# Nanobody mutants against a Spirosoma OmpA family protein

The target is an OmpA family protein from Spirosoma, possibly a single domain of it.

Target sequence: MLIAPKGEPTQLKSIRFAQSKPELLPESQAELDQLLAFMNGNPKAEIELAGHTDNQGNFEENVQLSRLRVEAVKEYLVRNGIAASRVTAKGYGPSRPIASNNHEETRRLNRRVEFTVTKE

Starting nanobody, numbered sequentially rather than by an antibody scheme: QVQLVESGGGSVQAGGSLRLSCVASGDIGNIYLMGWFRQAPGKEREGVAALFDDAEYTYYADSVKGRFTVSLDNAKNTVYLQMNSLKPEDTALYYCAALVDISPTGGHDDFYSYWGQGTQVTVSA

Predicted complex (target, then binder):
């Protein structure tokens, strides 16, 4: 069960993508369904999905990849009945790190998807 | 459609300063990223500095941190790049770019990004 205070990012820790691609992997299904249940249980809620990368590679490509990844999550929600106007998908690439990019053990934490409730 | 018009390029001696401007017009309400990219002769285009969510977050390439400042004037829909302590290595064609927060109609792999024509910055030793 997802608990998401308004205005604070909530990580979707089990959503996974194919390496360097926006394609959702099957192990993402349970958390996608939890997000869907959250949206259905809170019918006035609007969210921003935010995609993030570590700092490896080209900045422009990382912004685009992170955006396409969260658009895939939005697409899942919309196909399952969530109005598109309730979901904004943005890619931030490496611009919002939560851990040091200098070591793989911390850098991997920056490779993440979050959602934030923007209206309720 | 979004139109981006850069200005402020020119020639300057090393150690000098320039301020680039990028005015956005058209369907600008959905822009969530505006940023500066550059391409030197024989090099790949690289990101220099960017603003996200009306400047709530900023990005700077390591090569420009502490010397360049990106900023936004919302009233004029203008993004600035203040370039201080310029070095010959900063010589490049500088582009403004924008990314919108809505998916295009049609196929899901369509993607909007908008680019200006570029403004030349030349830094002499």
């Amino acid at each position: 069960m997802l608990i998401a205070p308004k205005g604070e990012p909530t990580q979707l820790k089990s959503i996974r993508f194919a390496q360097s691609k926006p394609e959702l992997l099957p192990e993402s299904q349970a958390e996608l369904d939890q997000l869907l249940a959250f949206m259905n249980g809170n019918p006035k809620a609007e969210i921003e999905l935010a995609g993030h990368t570590d700092n490896q590679g080209n900045f422009e490509e990382n912004v685009q990849l992170s955006r396409l990844r969260v658009e895939a999550v939005k697409e899942y929600l919309v196909r399952n009945g969530i109005a598109a106007s309730r979901v904004t998908a943005k890619g931030y690439g490496p611009s919002r790190p939560i851990a040091s990019n200098n070591h793989e053990e911390t850098r991997r934490l920056n490779r993440r998807v979050e959602f934030t409730v923007t209206k309720e | 459609q979004v139109q981006l018009v850069e200005s402020g390029g020119g020639s300057v001696q090393a150690g000098g300063s320039l301020r680039l401007s990028c005015v956005a017009s058209g369907d600008i309400g959905n822009i969530y990223l505006m940023g500066w990219f550059r391409q030197a002769p024989g090099k790949e285009r690289e990101g220099v500095a960017a603003l996200f969510d009306d400047a709530e977050y900023t990005y700077y390439a390591d090569s420009v941190k502490g010397r360049f400042t990106v900023s936004l004037d919302n009233a004029k829909n203008t993004v600035y790049l203040q370039m201080n302590s310029l070095k010959p290595e900063d010589t490049a064609l500088y582009y403004c770019a924008a990314l919108v927060d809505i998916s295009p109609t049609g196929g899901h792999d369509d993607f909007y990004s908008y680019w200006g024509q570029g403004t030349q910055v030349t830094v002499s030793a």

Every structure and outcome described here is a computational prediction, and none has been measured.

## 1. Y32D/H108S

Y32D/H108S is predicted to be strongly deleterious. In the starting binder, Y32 in CDR1 lies against target K90 and hydrogen bonds to the backbone of target G91, while H108 in CDR3 hydrogen bonds to target E75. The mutant has no reliable docked structure, so its contacts are unknown. Both replacements are shorter and may fail to reach the old partners, but either could be responsible. The starting design remains the parent sequence.

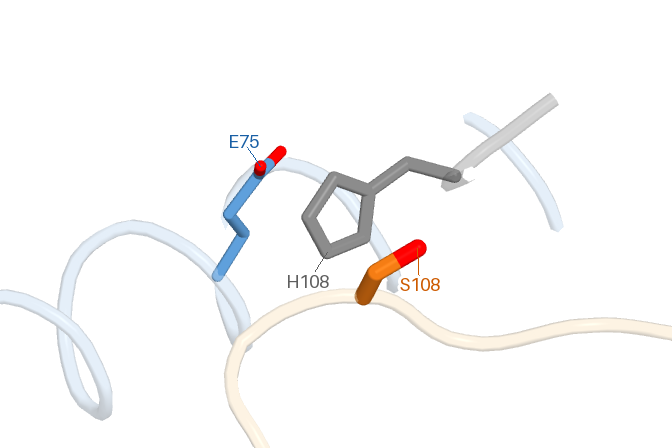
H108S near target E75, overlaid on the parent pose, with the old side chain in gray, the new one in orange and target residues in blue. Dashes in these pictures mark polar contacts in a single prediction; a bond that most other predictions lack is treated as absent in the text.

## 2. Y32D/F52H

This pair, Y32D/F52H, is far inferior by the score and is dropped. Binder F52 in CDR2 normally sits against target F59, Y92 and S95, a largely aromatic patch that plausibly suits phenylalanine better than the more polar histidine. The mutant cannot be placed with confidence. Since it also lacks the binder's tyrosine at 32, it says little about histidine alone.

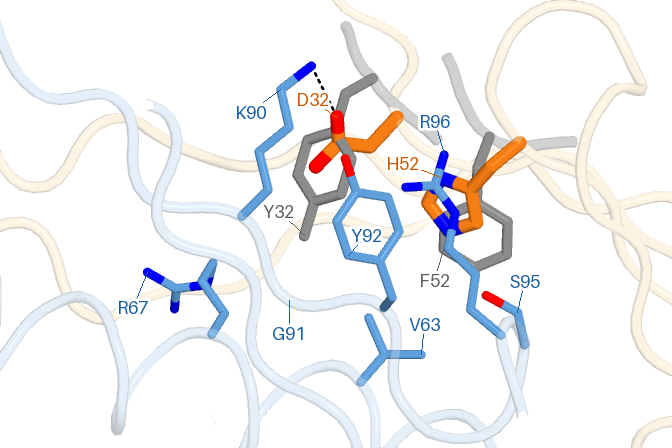
F52H and Y32D with target V63, R67, K90, G91, Y92 and S95.

## 3. L33T/D53M

L33T/D53M is expected to hurt, and the parent sequence stays. Binder L33 in CDR1 covers target V63. Binder D53 in CDR2 forms a salt bridge with target K90 and both hydrogen bonds to and rests against target Y92, though it also sits near the like charge of target E48. Methionine would relieve that repulsion at the cost of the polar bonds, and threonine offers less hydrophobic surface than leucine. Those losses may outweigh the relief, but the modelled pose is too uncertain to tell.

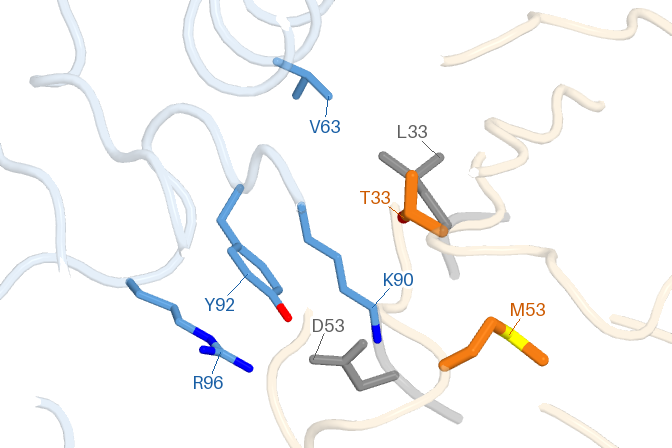
D53M and L33T overlaid on the parent pose, near target V63, K90, Y92 and R96.

## 4. D53Y/Y59S/L99R

The prediction for D53Y/Y59S/L99R is strongly deleterious, so none of it is kept. The binder gives up the charge that pairs with target K90, along with its CDR2 ring at Y59, which lies against target F59. In CDR3, binder L99 only grazes target V63, and arginine would bring a charge close to that hydrophobic side chain. Any of these could matter, and there is no dependable pose to separate them.

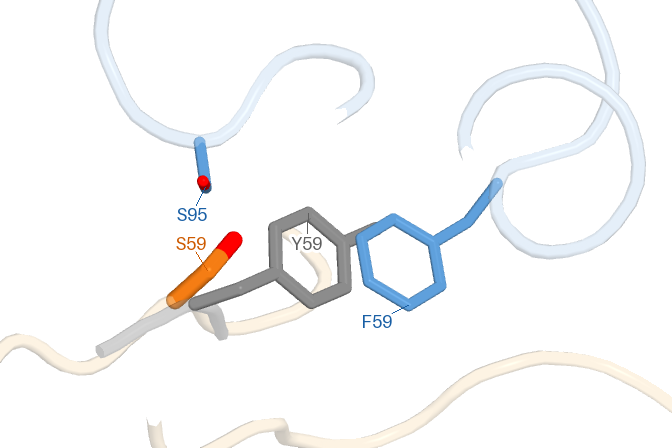
Binder Y59S overlaid on the parent pose, beside target F59 and S95.

## 5. Y32F/I102V

Y32F/I102V is expected to hurt badly and is discarded. Both replacements are conservative, yet the mutant finds no convincing binding mode. Binder I102 in CDR3 has only a marginal contact with target R67, so suspicion falls on position 32. Phenylalanine keeps the ring but lacks the hydroxyl that presumably bonds to the backbone of target G91. This remains an inference, because the valine is not tested separately.

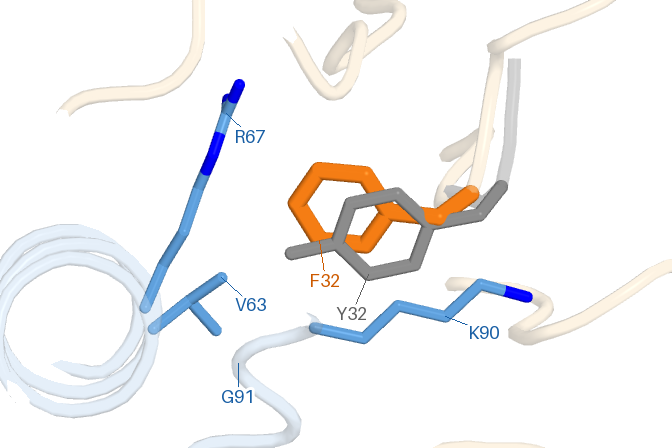
Y32F overlaid on the parent pose, with target V63, R67, K90 and G91.

## 6. F111L

F111L is predicted to be beneficial and becomes the parent sequence. The original phenylalanine in CDR3 rests against Q64 and R67 on a target helix. Leucine keeps the R67 contact, and its backbone now hydrogen bonds to target Q64.

Other contacts shift too. Binder Y32 gains packing with target V63 and R67, and binder F52 reaches V63. Meanwhile the hydrogen bond from binder S103 to target E71 disappears, as does the contact of binder W115 with target E60. The smaller side chain probably lets the binder settle more comfortably against the helix.

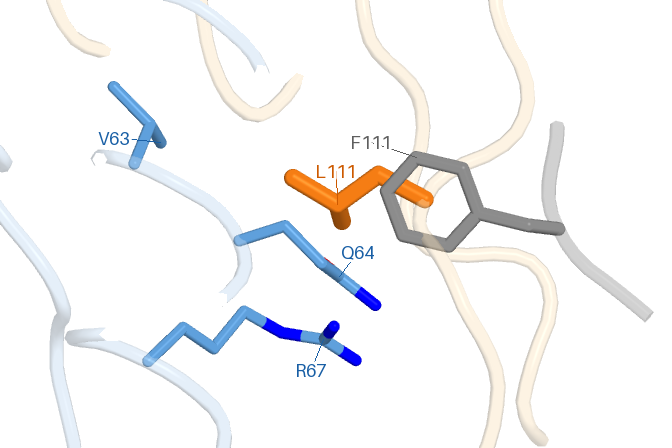
F111L with target V63, Q64 and R67, the earlier binder overlaid on the mutant's pose.

## 7. G107S/D109G/D110R

The CDR3 combination G107S/D109G/D110R is predicted to be neutral. Binder G107 brushes target R67, L68 and E71, whereas serine has no lasting contact. At binder 109, glycine keeps the backbone hydrogen bond to target R67 but loses the one to Q64. At binder 110, arginine still lies against target Q64 but trades the aspartate's hydrogen bond there for a salt bridge with target E61.

Binder H108 and W115 also pick up contacts with target E71 and E60, respectively. Gains and losses appear to cancel, and the parent sequence is unchanged.

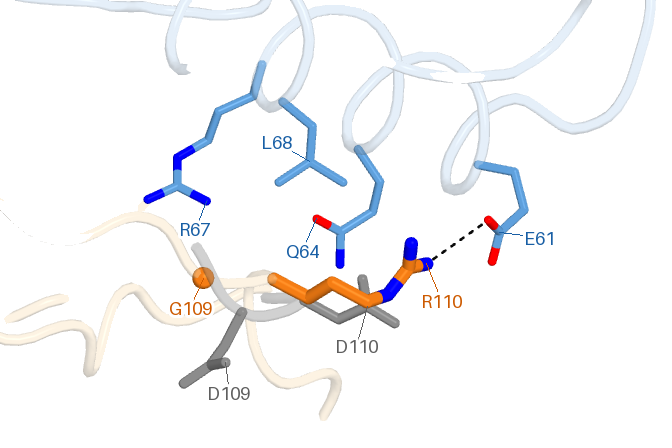
D110R and D109G beside target E61, Q64, R67 and L68.

## 8. Y57Q/L99F/D109S

Y57Q/L99F/D109S is superior by the score, and all three replacements are carried forward. In CDR2, glutamine at 57 lies against target Y92 and R96 just as tyrosine does. In CDR3, phenylalanine at 99 turns a glancing contact with target E60 into real packing. Serine at binder 109 keeps the backbone hydrogen bond to target R67 but not the one to Q64, and binder Y32 loses touch with target V63.

The larger side chain at 99 may fill spare room, and removing an aspartate may suit this glutamate-rich helix. No single replacement can be given the credit.

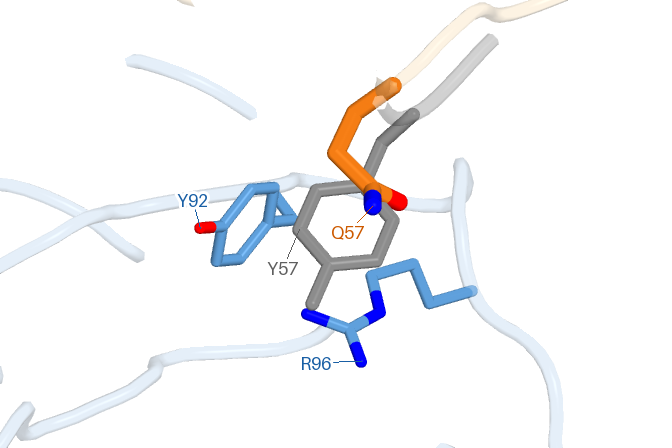
Y57Q next to target Y92 and R96.

## 9. Y32E/Q57Y

By the score, Y32E/Q57Y is far inferior, and it is not retained. In the parent sequence, binder Y32 rests on target R67 and bonds to the backbone of target G91, while binder Q57 contacts target Y92 and R96. The mutant yields no trustworthy complex. Tyrosine at 57 is compatible with docking in earlier designs, which makes the change at 32 the likelier cause.

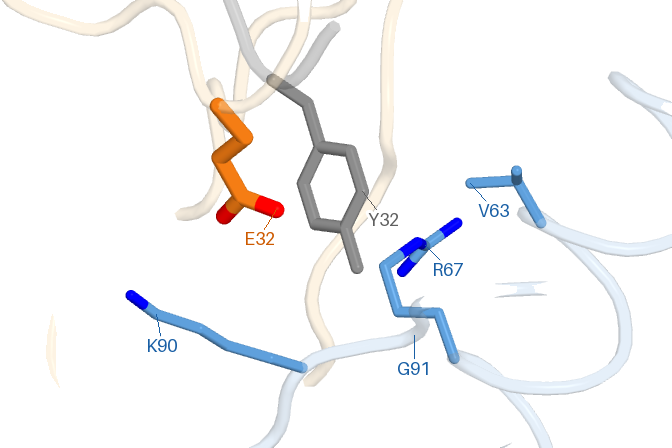
Y32E with target V63, R67, K90 and G91.

## 10. L111I

On its own, L111I is predicted to be strongly deleterious, so leucine stays. Binder L111 lies against target Q64 and R67, with a backbone hydrogen bond to Q64, while the isoleucine mutant has no credible pose. The two side chains are alike in size and hydrophobicity, so shape is the likely issue. Leucine and phenylalanine both branch farther out, whereas isoleucine branches at the beta carbon and may crowd the CDR3 backbone where it meets the helix.

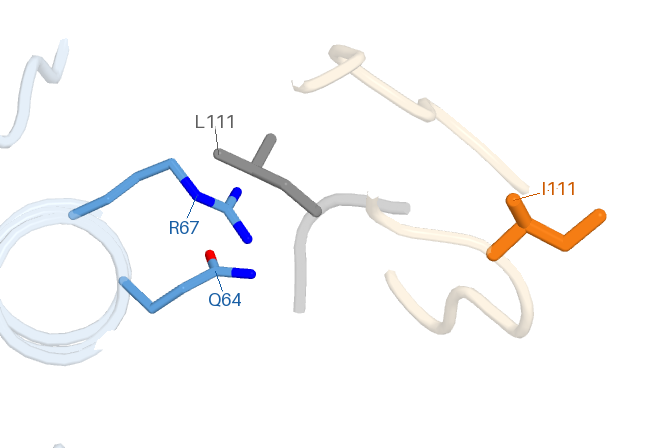
L111I overlaid on the parent pose, against target Q64 and R67.

## 11. T58K/G107R/H108V

T58K/G107R/H108V is expected to hurt severely and is set aside. All three original residues make only light contact: binder T58 in CDR2 with target S95, binder G107 with target R67, L68 and E71, and binder H108 with target L68. Such weak contacts do not explain why the mutant cannot be docked reliably. One possibility is that arginine at 107 puts bulk and positive charge too close to target R67.

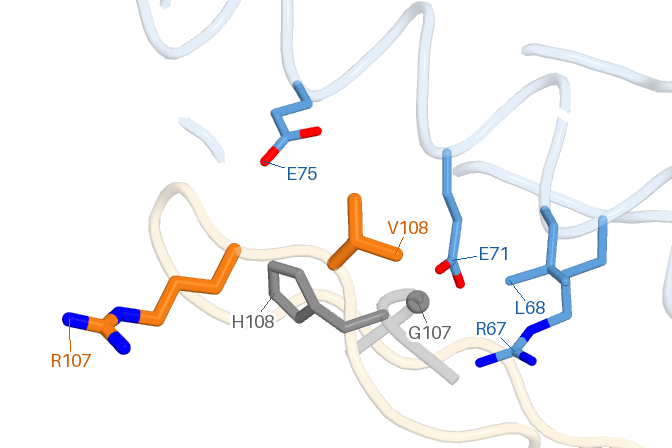
H108V and G107R near target R67, L68, E71 and E75.

## 12. H108R/D110K

H108R/D110K is expected to help and gives a new parent sequence. Where binder H108 only skims target L68, the longer arginine forms a salt bridge with target E75. Lysine at binder 110 lies against target Q64, as the aspartate does. Both replacements make CDR3 more positive, which should suit the helix's glutamates. The salt bridge is the most visible gain, although its contribution is not isolated.

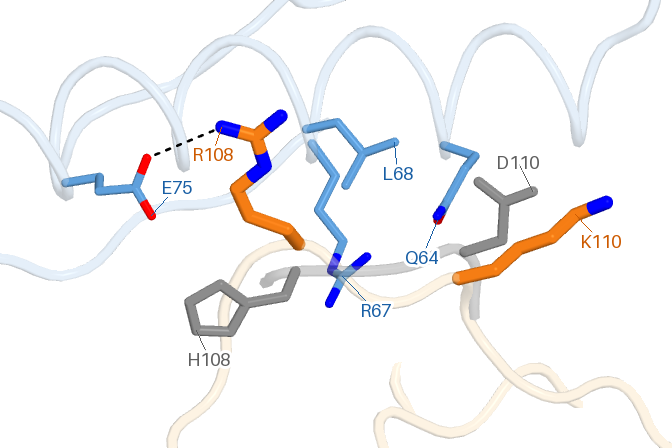
D110K and H108R with target Q64, R67, L68 and E75.

## 13. Y32E

As a single replacement, Y32E is far inferior by the score, and tyrosine is kept. Glutamate does form a salt bridge with target R67, but the ring's packing on R67 and the hydrogen bond to the target G91 backbone are gone. Binder F52 also loses target V63 and binder Q57 loses target Y92, while binder W115 regains target E60.

This mutant isolates position 32 and shows that a new charge pair need not be an improvement. Together with the aspartate and phenylalanine mutants, it suggests that the site needs both the ring and the hydroxyl.

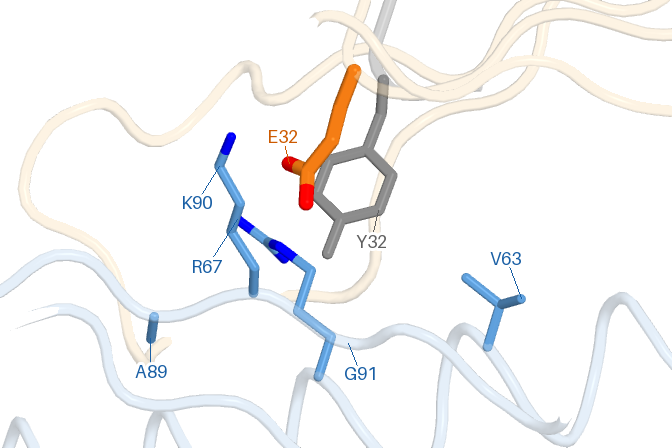
Y32E among target V63, R67, A89, K90 and G91.

## 14. L33M/F52L/Y59W

The predicted effect of L33M/F52L/Y59W is neutral, leaving the parent sequence in place. Methionine at binder 33 keeps target F59 and V63 and adds E60. Leucine at binder 52 keeps target V63 and Y92 but loses S95. Tryptophan at binder 59 covers target F59, P94 and S95, just as tyrosine does.

Elsewhere, binder D53 gains a hydrogen bond and packing with target Y92, while framework residue F37 loses target F59. This patch seems to accept different hydrophobic shapes, at least in this combination.

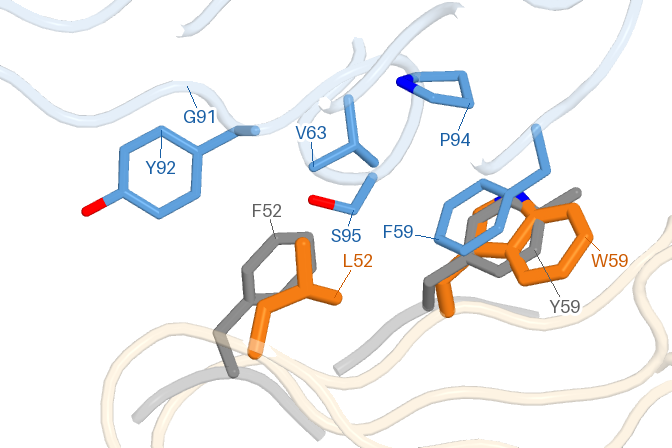
Binder F52L and Y59W with target F59, V63, Y92, P94 and S95.

## 15. M34L

M34L makes essentially no difference to the score and is not adopted. Neither methionine nor leucine at this CDR1 position has a persistent contact with the target. Residue 34 typically points into the nanobody core, where a similar hydrophobic side chain can plausibly substitute.

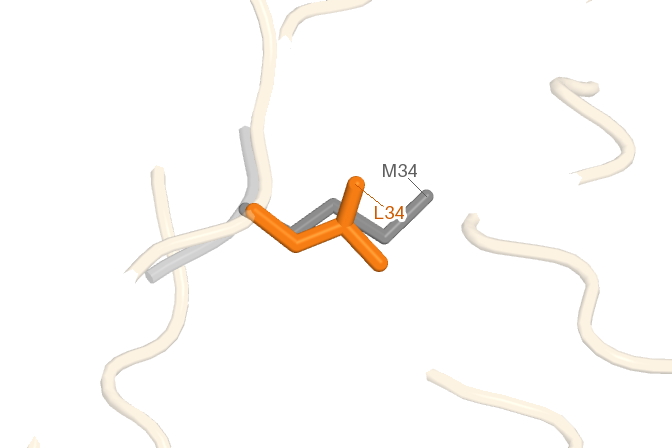
M34L, with no target residue close enough to be drawn.

## What the predictions favor

The best design is mutant 12, which carries Y57Q/L99F/H108R/D109S/D110K/F111L. It is far superior to the start by the score, and its interface is modelled with confidence.

Final sequence: QVQLVESGGGSVQAGGSLRLSCVASGDIGNIYLMGWFRQAPGKEREGVAALFDDAEQTYYADSVKGRFTVSLDNAKNTVYLQMNSLKPEDTALYYCAAFVDISPTGGRSKLYSYWGQGTQVTVSA

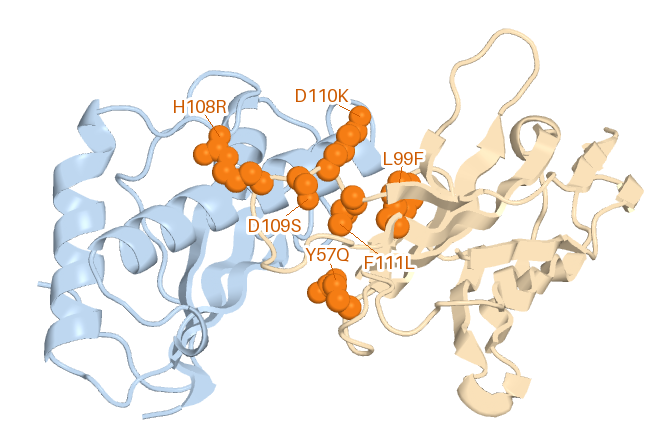
The final complex, with the target in pale blue, the binder in pale orange and side chains that differ from the start as orange spheres.

The predictions favor hydrophobic cover over target F59, V63 and Y92, supplied by binder L33, F37, A50, F52 and Y59, with F99 against neighboring target E60. There is some latitude in shape at binder 33, 52 and 59. Polar contacts border this patch: binder D53 pairs with target K90, binder Q57 hydrogen bonds to target R96 and the S95 backbone, and binder D62 hydrogen bonds to target N55.

Target R67 is a hub. Binder Y32 and L111 lie against it, D101 forms a salt bridge with it, and the backbones of G107 and S109 hydrogen bond to it. The clearest preferences are here: tyrosine at binder 32, which also reaches the target G91 backbone, and leucine at binder 111, which also engages target Q64. Binder R108, facing target E75, and K110, beside target Q64, are favored as a pair.

The predictions argue against an acid at binder 32 and isoleucine at 111. With less certainty, because the replacements come in groups, they also disfavor removing the hydroxyl of binder Y32, losing the charge of D53, putting polar residues into the hydrophobic patch, or placing arginine at 107.